The target is a bacterial ASCH domain-containing protein. Its binding site combines a hydrophobic patch near the N-terminus, an exposed tryptophan, several acidic residues and a proline–tyrosine pair.

Target sequence: MLKNVEVFWQNFLDKHELDMLMPDVWMFGDGSSEMGNRLGQLVVSGRKTATCSSLDIYKMEEEQLPKAGQYDIILDGQSQPLAIIRTTKVEIMPMNKVSESFAQAEGEGDLTLDYWYEEHARFFKEELAPYQLQFYPDMLLVCQSFEVVDLYTEKE

Starting design, an 81-residue minibinder: SYEARKQALLDRNGSRAMQRLFFDVERYAAHAPDGLERALADLRRFRERRPGFSRSEIREELEAILEAQGAPPDAGLEILD

Co-folded model of the target and the binder:
Amino acid sequence: MLKNVEVFWQNFLDKHELDMLMPDVWMFGDGSSEMGNRLGQLVVSGRKTATCSSLDIYKMEEEQLPKAGQYDIILDGQSQPLAIIRTTKVEIMPMNKVSESFAQAEGEGDLTLDYWYEEHARFFKEELAPYQLQFYPDMLLVCQSFEVVDLYTEKE
Amino acid sequence: SYEARKQALLDRNGSRAMQRLFFDVERYAAHAPDGLERALADLRRFRERRPGFSRSEIREELEAILEAQGAPPDAGLEILD
């Protein structure tokens, strides 16, 4: 598991003649294996090229916002490496102002804004609850666009 | 098993910050060069900013990760406090 991630990263560095520390390593979703696998496969297939997060949670966690050009290593729901992504754009916007094109880029369901809104309203209500934060339709999101720059392949 | 307990905690709050905490402690236990620095940063944020979690249950899981990865319990004890 951990070795696979480190080898995956080192192979990427070697391929591109880069020298940098390992980026953040995480899986999409709510921490469940099912959602991590489902969203991870959307990334691998090229359907998912965007993601969003609560700005309020970034502030509560005192996390640095993502930056264009940063890498991330994506895991599947079994903590195996899946892909390396590079953030191409970061925008802060109200949830109720998310565009149809951004919803399509998130790659979920029928790709409609209505589907995106209903699923993300449910997701954020659950995500905000441990922080005792309320969901509001115009809450600010950190919207990231990204591209896959490498895919993990099992050793052969 | 510690992996089952880790997943149970992630099921309660699977945020990127929680996932990073566990991964960075695993890297520290495996002697990754930047593992200690990253694990300490994650622990400071966890201790100060995450309402609703029992610190003792998180600490117990982190200690189990260290033991499972072959790190002695005394190695890096300060990252658990």

At the start, binder helix 2 sets F23 against target L2, V5, M22 and V25, R16 against W26, and R20 against D24 and E63. Farther along the binder, R49 and R50 meet target E61. All structures, and all gains, losses and ties in binding, are computed rather than measured. Replacements are always in the binder, and each variant is built on the incumbent, the best design so far.

## Variant 1: F53L

The binder with F53L should bind the target less avidly than the starting design. Binder F53 sits in a loop with no steady target contact, and the leucine variant cannot be placed reliably, so the contacts do not explain the loss. The starting design stays.

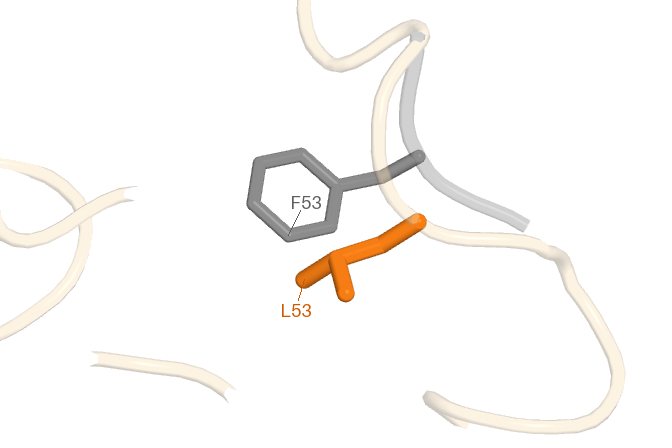
F53L, with no target residue near enough to draw; close-ups show old side chains in gray, new ones in orange and target residues in blue. Here and below, any dashes link polar atoms that lie close in one sampled model; a bond that most other predictions lack is treated as absent in the text.

## Variant 2: Y2W, D11Q

Y2W and D11Q together are predicted to strengthen binding. In helix 1, position 2 stays clear of the target, while Q11 rests against target S32, which D11 only grazed. Binder Q7 loses its hydrogen bond to the target G31 backbone. Removing a negative charge near target D30 may help, though neither replacement is tested alone. Both carry forward.

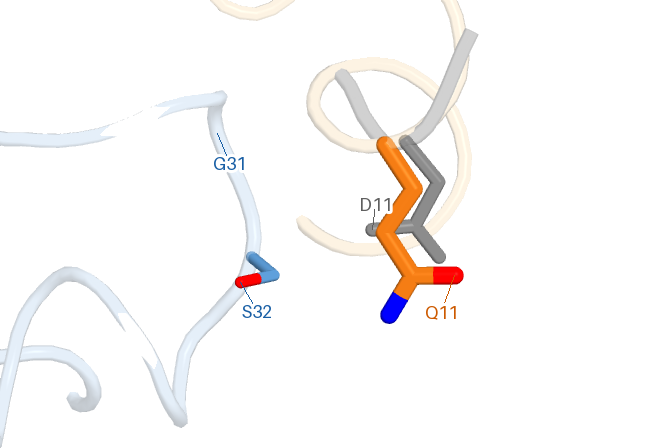
D11Q beside target G31 and S32.

## Variant 3: R38F, R50N

The sequence containing R38F and R50N is modelled to bind much more loosely. In the incumbent, R38 of helix 3 hydrogen-bonds to the target M22 backbone, and loop residue R50 forms a salt bridge with target E61. The variant has no dependable pose. Phenylalanine cannot donate that hydrogen bond and asparagine has no charge, so either could be responsible. Both are dropped.

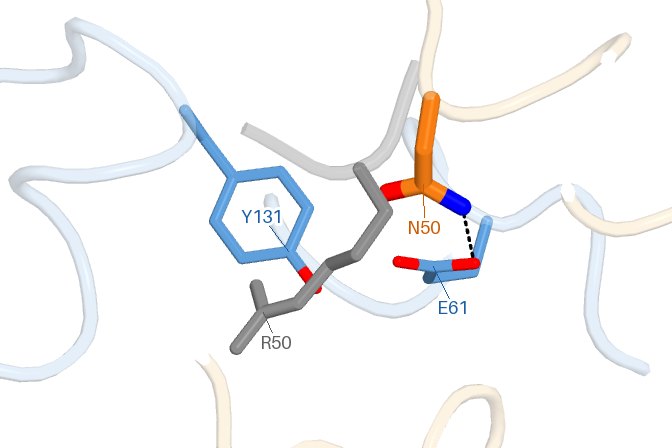
R50N with target E61 and Y131.

## Variant 4: Q11R, R38K

The binder with Q11R and R38K should bind about as avidly as the incumbent. R11 adds a salt bridge to target D30 and lies against G31 and S32, while K38 only brushes target M22, giving up the backbone hydrogen bond. Gains and losses, including several elsewhere in the interface, may cancel. The incumbent stays.

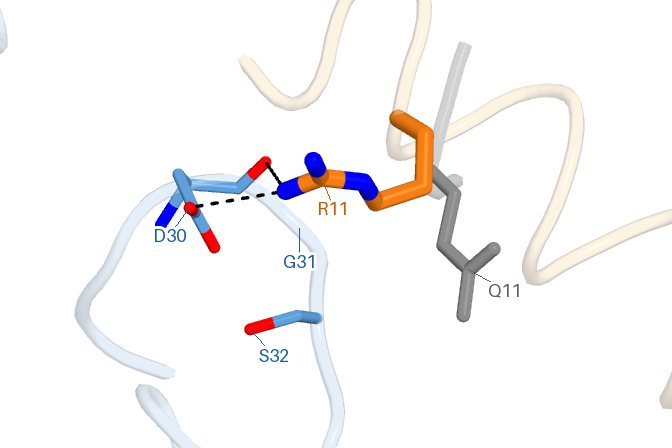
Q11R with target D30, G31 and S32.

## Variant 5: Q19E, E48D

Q19E and E48D are predicted to weaken binding sharply, leaving the pose uncertain. Binder Q19, in helix 2, lies on target W26 and hydrogen-bonds to the M27 backbone. Glutamate lacks its amide donor and brings negative charge to an acidic surface, a plausible cause. In helix 3, D48 keeps the charge that already sits awkwardly near target E62. Neither is kept.

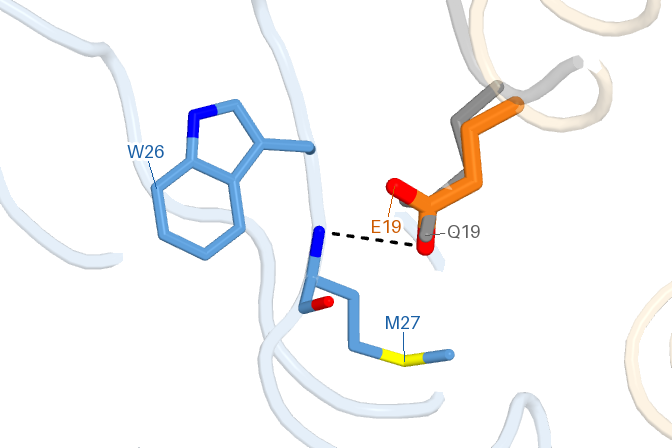
Q19E with target W26 and M27.

## Variant 6: E48R, A68E

The sequence containing E48R and A68E is expected to bind more tightly. Reversing the charge at binder position 48 turns a like-charge encounter with target E62 into a salt bridge. Position 68, in helix 4, has no lasting target contact either way. The charge reversal is the likelier explanation, but it is not isolated. This becomes the incumbent.

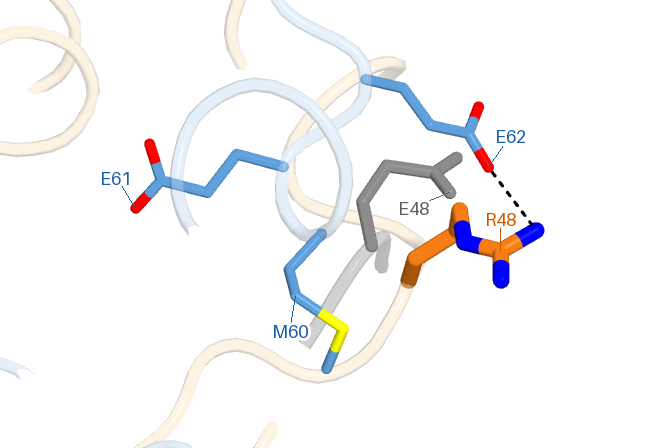
E48R with target M60, E61 and E62.

## Variant 7: R38I, R48K

The binder with R38I and R48K should bind far less avidly than the incumbent. K48 preserves the salt bridge to target E62, whereas I38 loses the hydrogen bonds that R38 makes to the backbone of target M22 and P23. Given the tie in the variant carrying K38, position 38 may need a long, positive side chain more than those exact bonds. The incumbent stays.

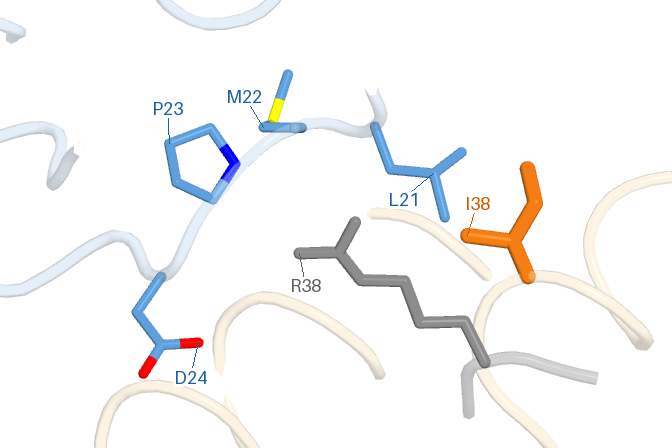
R38I beside target L21, M22, P23 and D24.

## Variant 8: Q7R, R50K

Q7R and R50K are predicted to weaken binding greatly. In the incumbent, Q7 of helix 1 hydrogen-bonds to target S33 and R50 pairs with target E61. Lysine keeps the positive charge, but the variant yields no trustworthy pose, so its contacts offer no explanation. The pair is discarded.

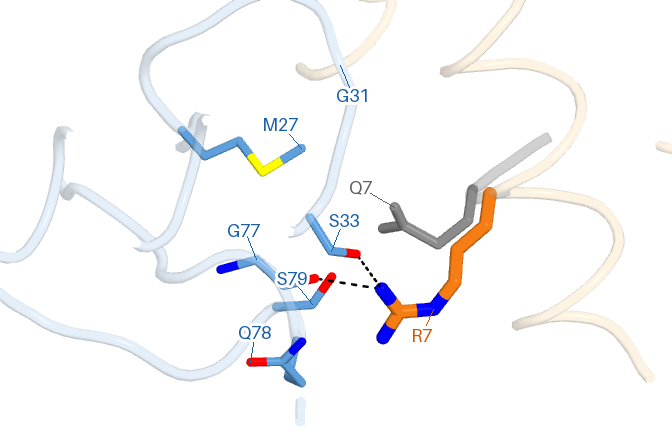
Q7R near target M27, G31, S33 and S79.

## Variant 9: Q7R, E61V

The sequence containing Q7R and E61V is modelled to bind more tightly. R7 gives up the hydrogen bond to target S33, and binder position 61, in helix 4, stays off the target. Elsewhere, binder R16 gains a salt bridge to target D24, and G14 and R49 gain hydrogen bonds to the backbone of target D30 and E61, respectively. Binder R27 loses its hold on target E6 and M22. The benefit appears indirect, and Q7R is evidently tolerable in this combination. Both carry forward.

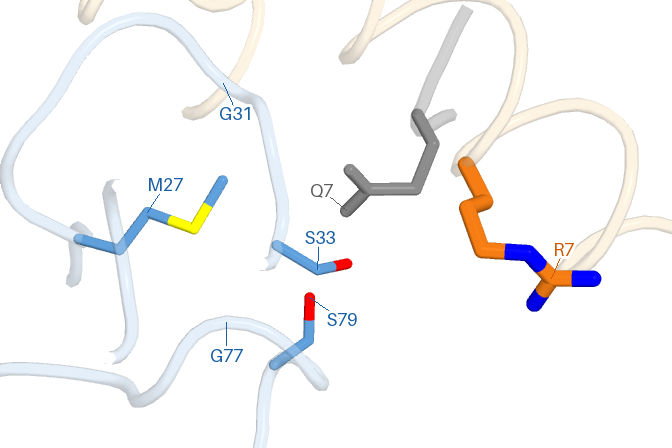
Q7R near target M27, G31, S33 and G77.

## Variant 10: N13D, A30E, H31E, R45A

The binder with N13D, A30E, H31E and R45A should bind much less avidly. In helix 2, E30 settles against target L2, but E31 loses the histidine's hydrogen bond to target E6. Binder positions 13 and 45 make glancing contacts at most, and the bonds gained in the previous variant disappear. Every replacement makes the binder more negative, which probably suits this acidic site poorly. None is kept.

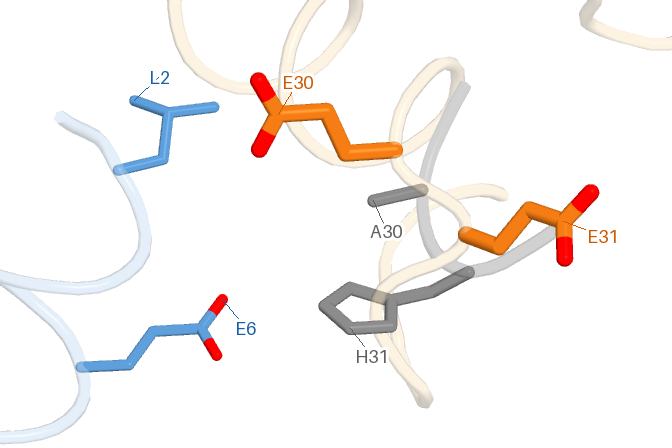
A30E and H31E with target L2 and E6.

## Variant 11: E57F

E57F is predicted to strengthen binding. This helix 4 position has no steady target contact before or after, and binder F23 even loses its packing on target V5. The contacts do not explain the gain; reduced negative charge or an effect on the binder's fold are possibilities. E57F joins the incumbent.

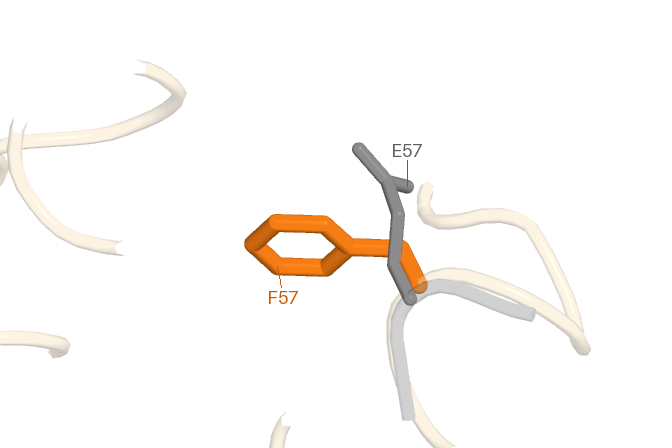
E57F, with no target residue near enough to draw.

## Variant 12: E3D, R16V

The sequence containing E3D and R16V is expected to bind far more loosely. V16 still touches target W26 but cannot make the arginine's salt bridge to D24. In helix 1, D3 loses only a faint contact with target M1. The missing salt bridge is the more plausible cause, and the incumbent stays.

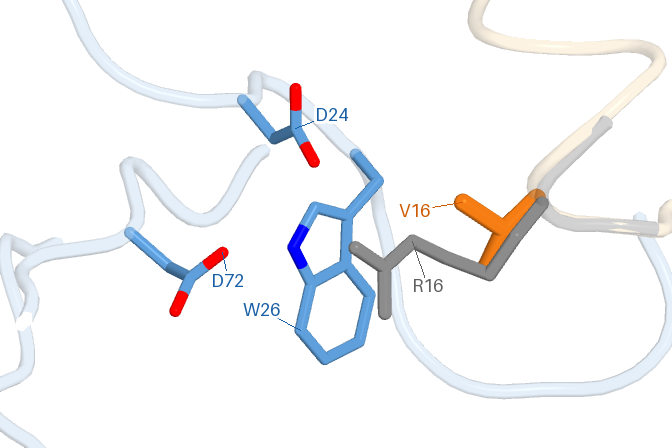
R16V with target D24, W26 and D72.

## Variant 13: M18L, R50K, F53L, E68F

The binder with M18L, R50K, F53L and E68F should bind more avidly than the incumbent. K50 keeps the salt bridge to target E61 and the packing on P130 and Y131, but not the hydrogen bond to Y131. L53 rests on target P130, as F53 does by this stage. Binder positions 18 and 68 stay off the target, while F23 regains target V5 and E26 meets target L2.

No single replacement can take the credit, and all carry forward. R50K and F53L each appeared in a losing variant earlier, so their effects probably depend on the surrounding sequence.

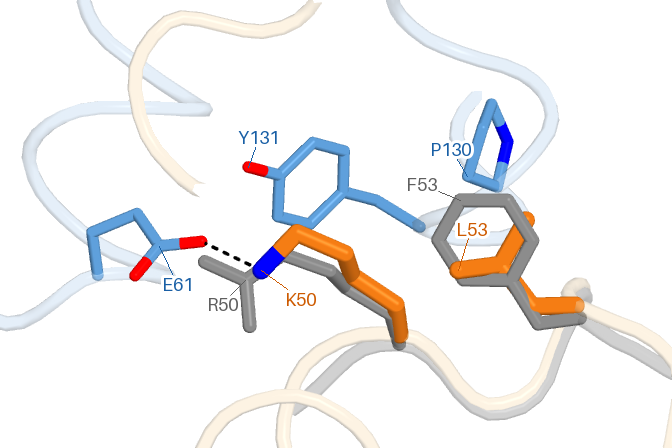
R50K and F53L with target E61, P130 and Y131.

## Variant 14: R16E, R48A

R16E and R48A are predicted to weaken binding severely, and no convincing pose emerges. Binder R48 no longer has a steady target contact in the incumbent, whereas R16 engages target D24 and W26. Glutamate there would face a like charge, making it the stronger suspect, though both replacements remove positive charge. Both are dropped.

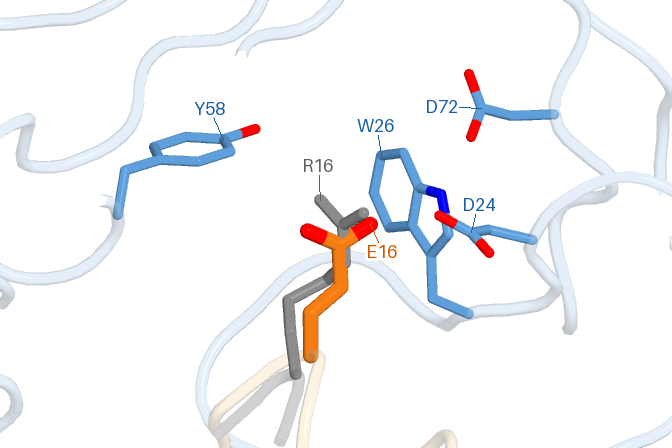
R16E with target D24, W26, Y58 and D72.

## Variant 15: L10H, A17I

The sequence containing L10H and A17I is modelled to bind much more loosely. In helix 1, H10 only skims the target loop around G31, much as leucine does. In helix 2, I17 presses on target E61, which alanine hardly reaches, and binder Q19 shifts its packing from target W26 to M27. A branched, nonpolar group may crowd this charged spot. The incumbent stays.

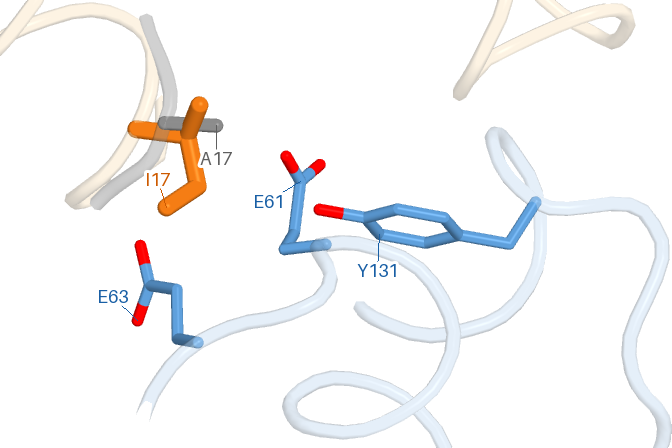
A17I with target E61, E63 and Y131.

## Variant 16: K50Y, L53T

The binder with K50Y and L53T should bind far less avidly. Y50 hydrogen-bonds to target E61 and Y131 and still lies against P130 and Y131, but the salt bridge is gone. The smaller, polar T53 loses contact with target P130. Either loss could matter, and neither replacement is kept.

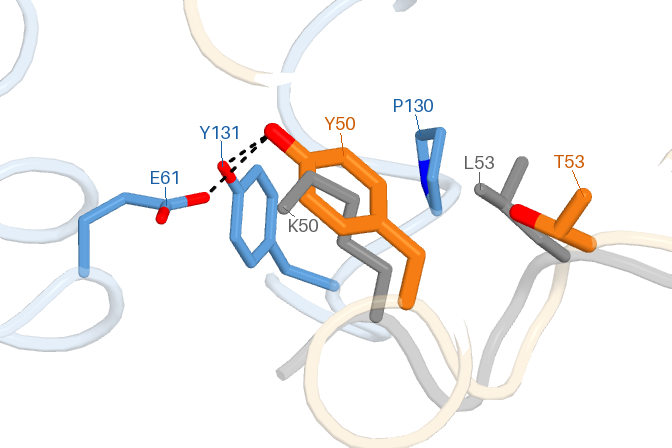
K50Y and L53T with target E61, P130 and Y131.

## Variant 17: R16Y, K50R

R16Y and K50R are predicted to weaken binding markedly. Y16 stays on target W26 but offers D24 only a neutral hydrogen bond, and binder Q19 slips off W26. R50 retains the lysine's contacts and restores the hydrogen bond to target Y131. This points toward the lost charge at position 16, without isolating it. The incumbent stays.

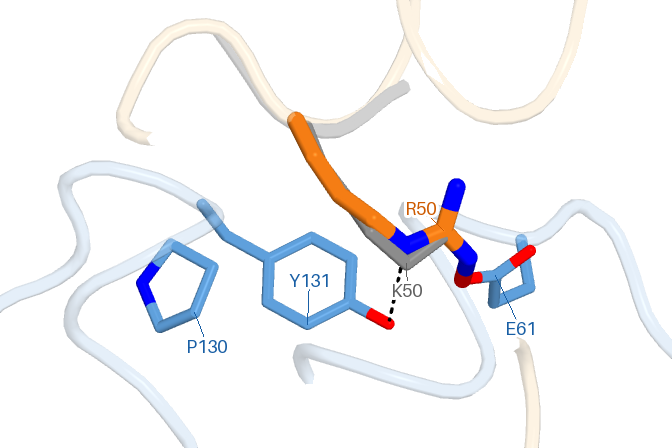
K50R with target E61, P130 and Y131.

## Variant 18: R16Y, F23W

The sequence containing R16Y and F23W is expected to bind far more loosely, and its placement is unresolved. Binder F23 fits against target L2, V5, M22 and V25, where tryptophan might be too bulky. However, R16Y again removes the charge facing target D24, so the cost of F23W itself is unknown. Both are dropped.

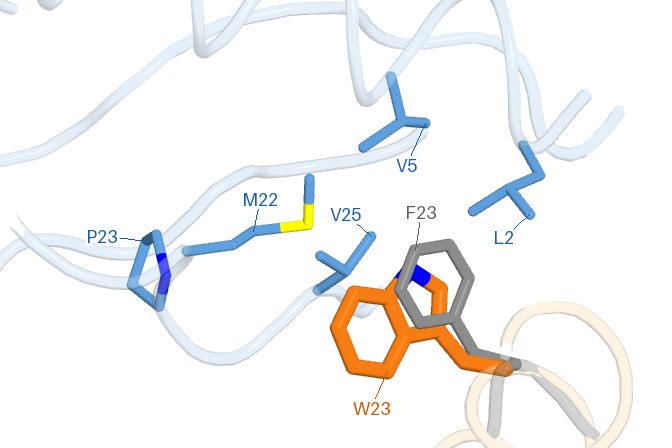
F23W, laid onto the incumbent's pose, with target L2, V5, M22, P23 and V25.

## The final design

The best design is variant 13, which has a confidently modelled interface and is predicted to bind far better than the start. It carries Y2W, Q7R, D11Q, M18L, E48R, R50K, F53L, E57F, E61V and A68F.

Final sequence: SWEARKRALLQRNGSRALQRLFFDVERYAAHAPDGLERALADLRRFRRRKPGLSRSFIREVLEAILEFQGAPPDAGLEILD

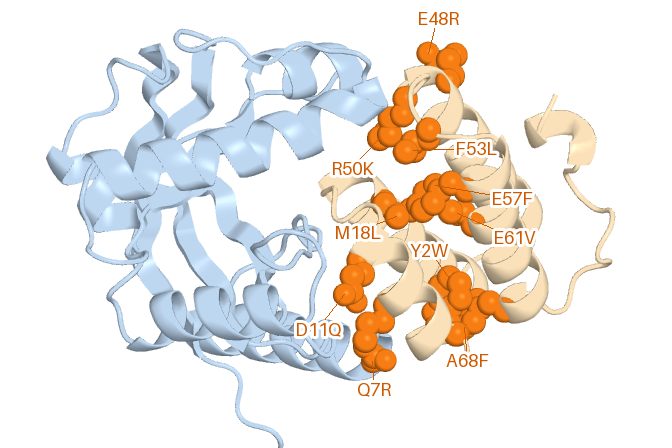
The final complex, with the target in pale blue, the binder in pale orange and side chains that differ from the start as orange spheres.

## What the target wants

The predictions favor a binder whose helix 2 combines hydrophobic packing with positive charge. Binder F23 covers target L2, V5, M22 and V25. R16 pairs with target D24 while lying on W26, and every variant replacing it fares much worse, though always with a second replacement. Binder Q19 supplies a neutral amide to the target M27 backbone, R20 bridges target D24 and E63, and H31 hydrogen-bonds to target E6.

At the other end of the site, the models favor binder R49 against target E61 and E62, lysine or arginine at position 50 against target E61, and leucine or phenylalanine at position 53 against target P130. A long, positive side chain also appears preferable at binder position 38.

The predictions generally disfavor added negative charge facing the target, neutral residues at binder positions 16 and 50, and possibly extra bulk at position 17. Positions off the interface can also matter, and a replacement that loses in one sequence may be worth retrying in another.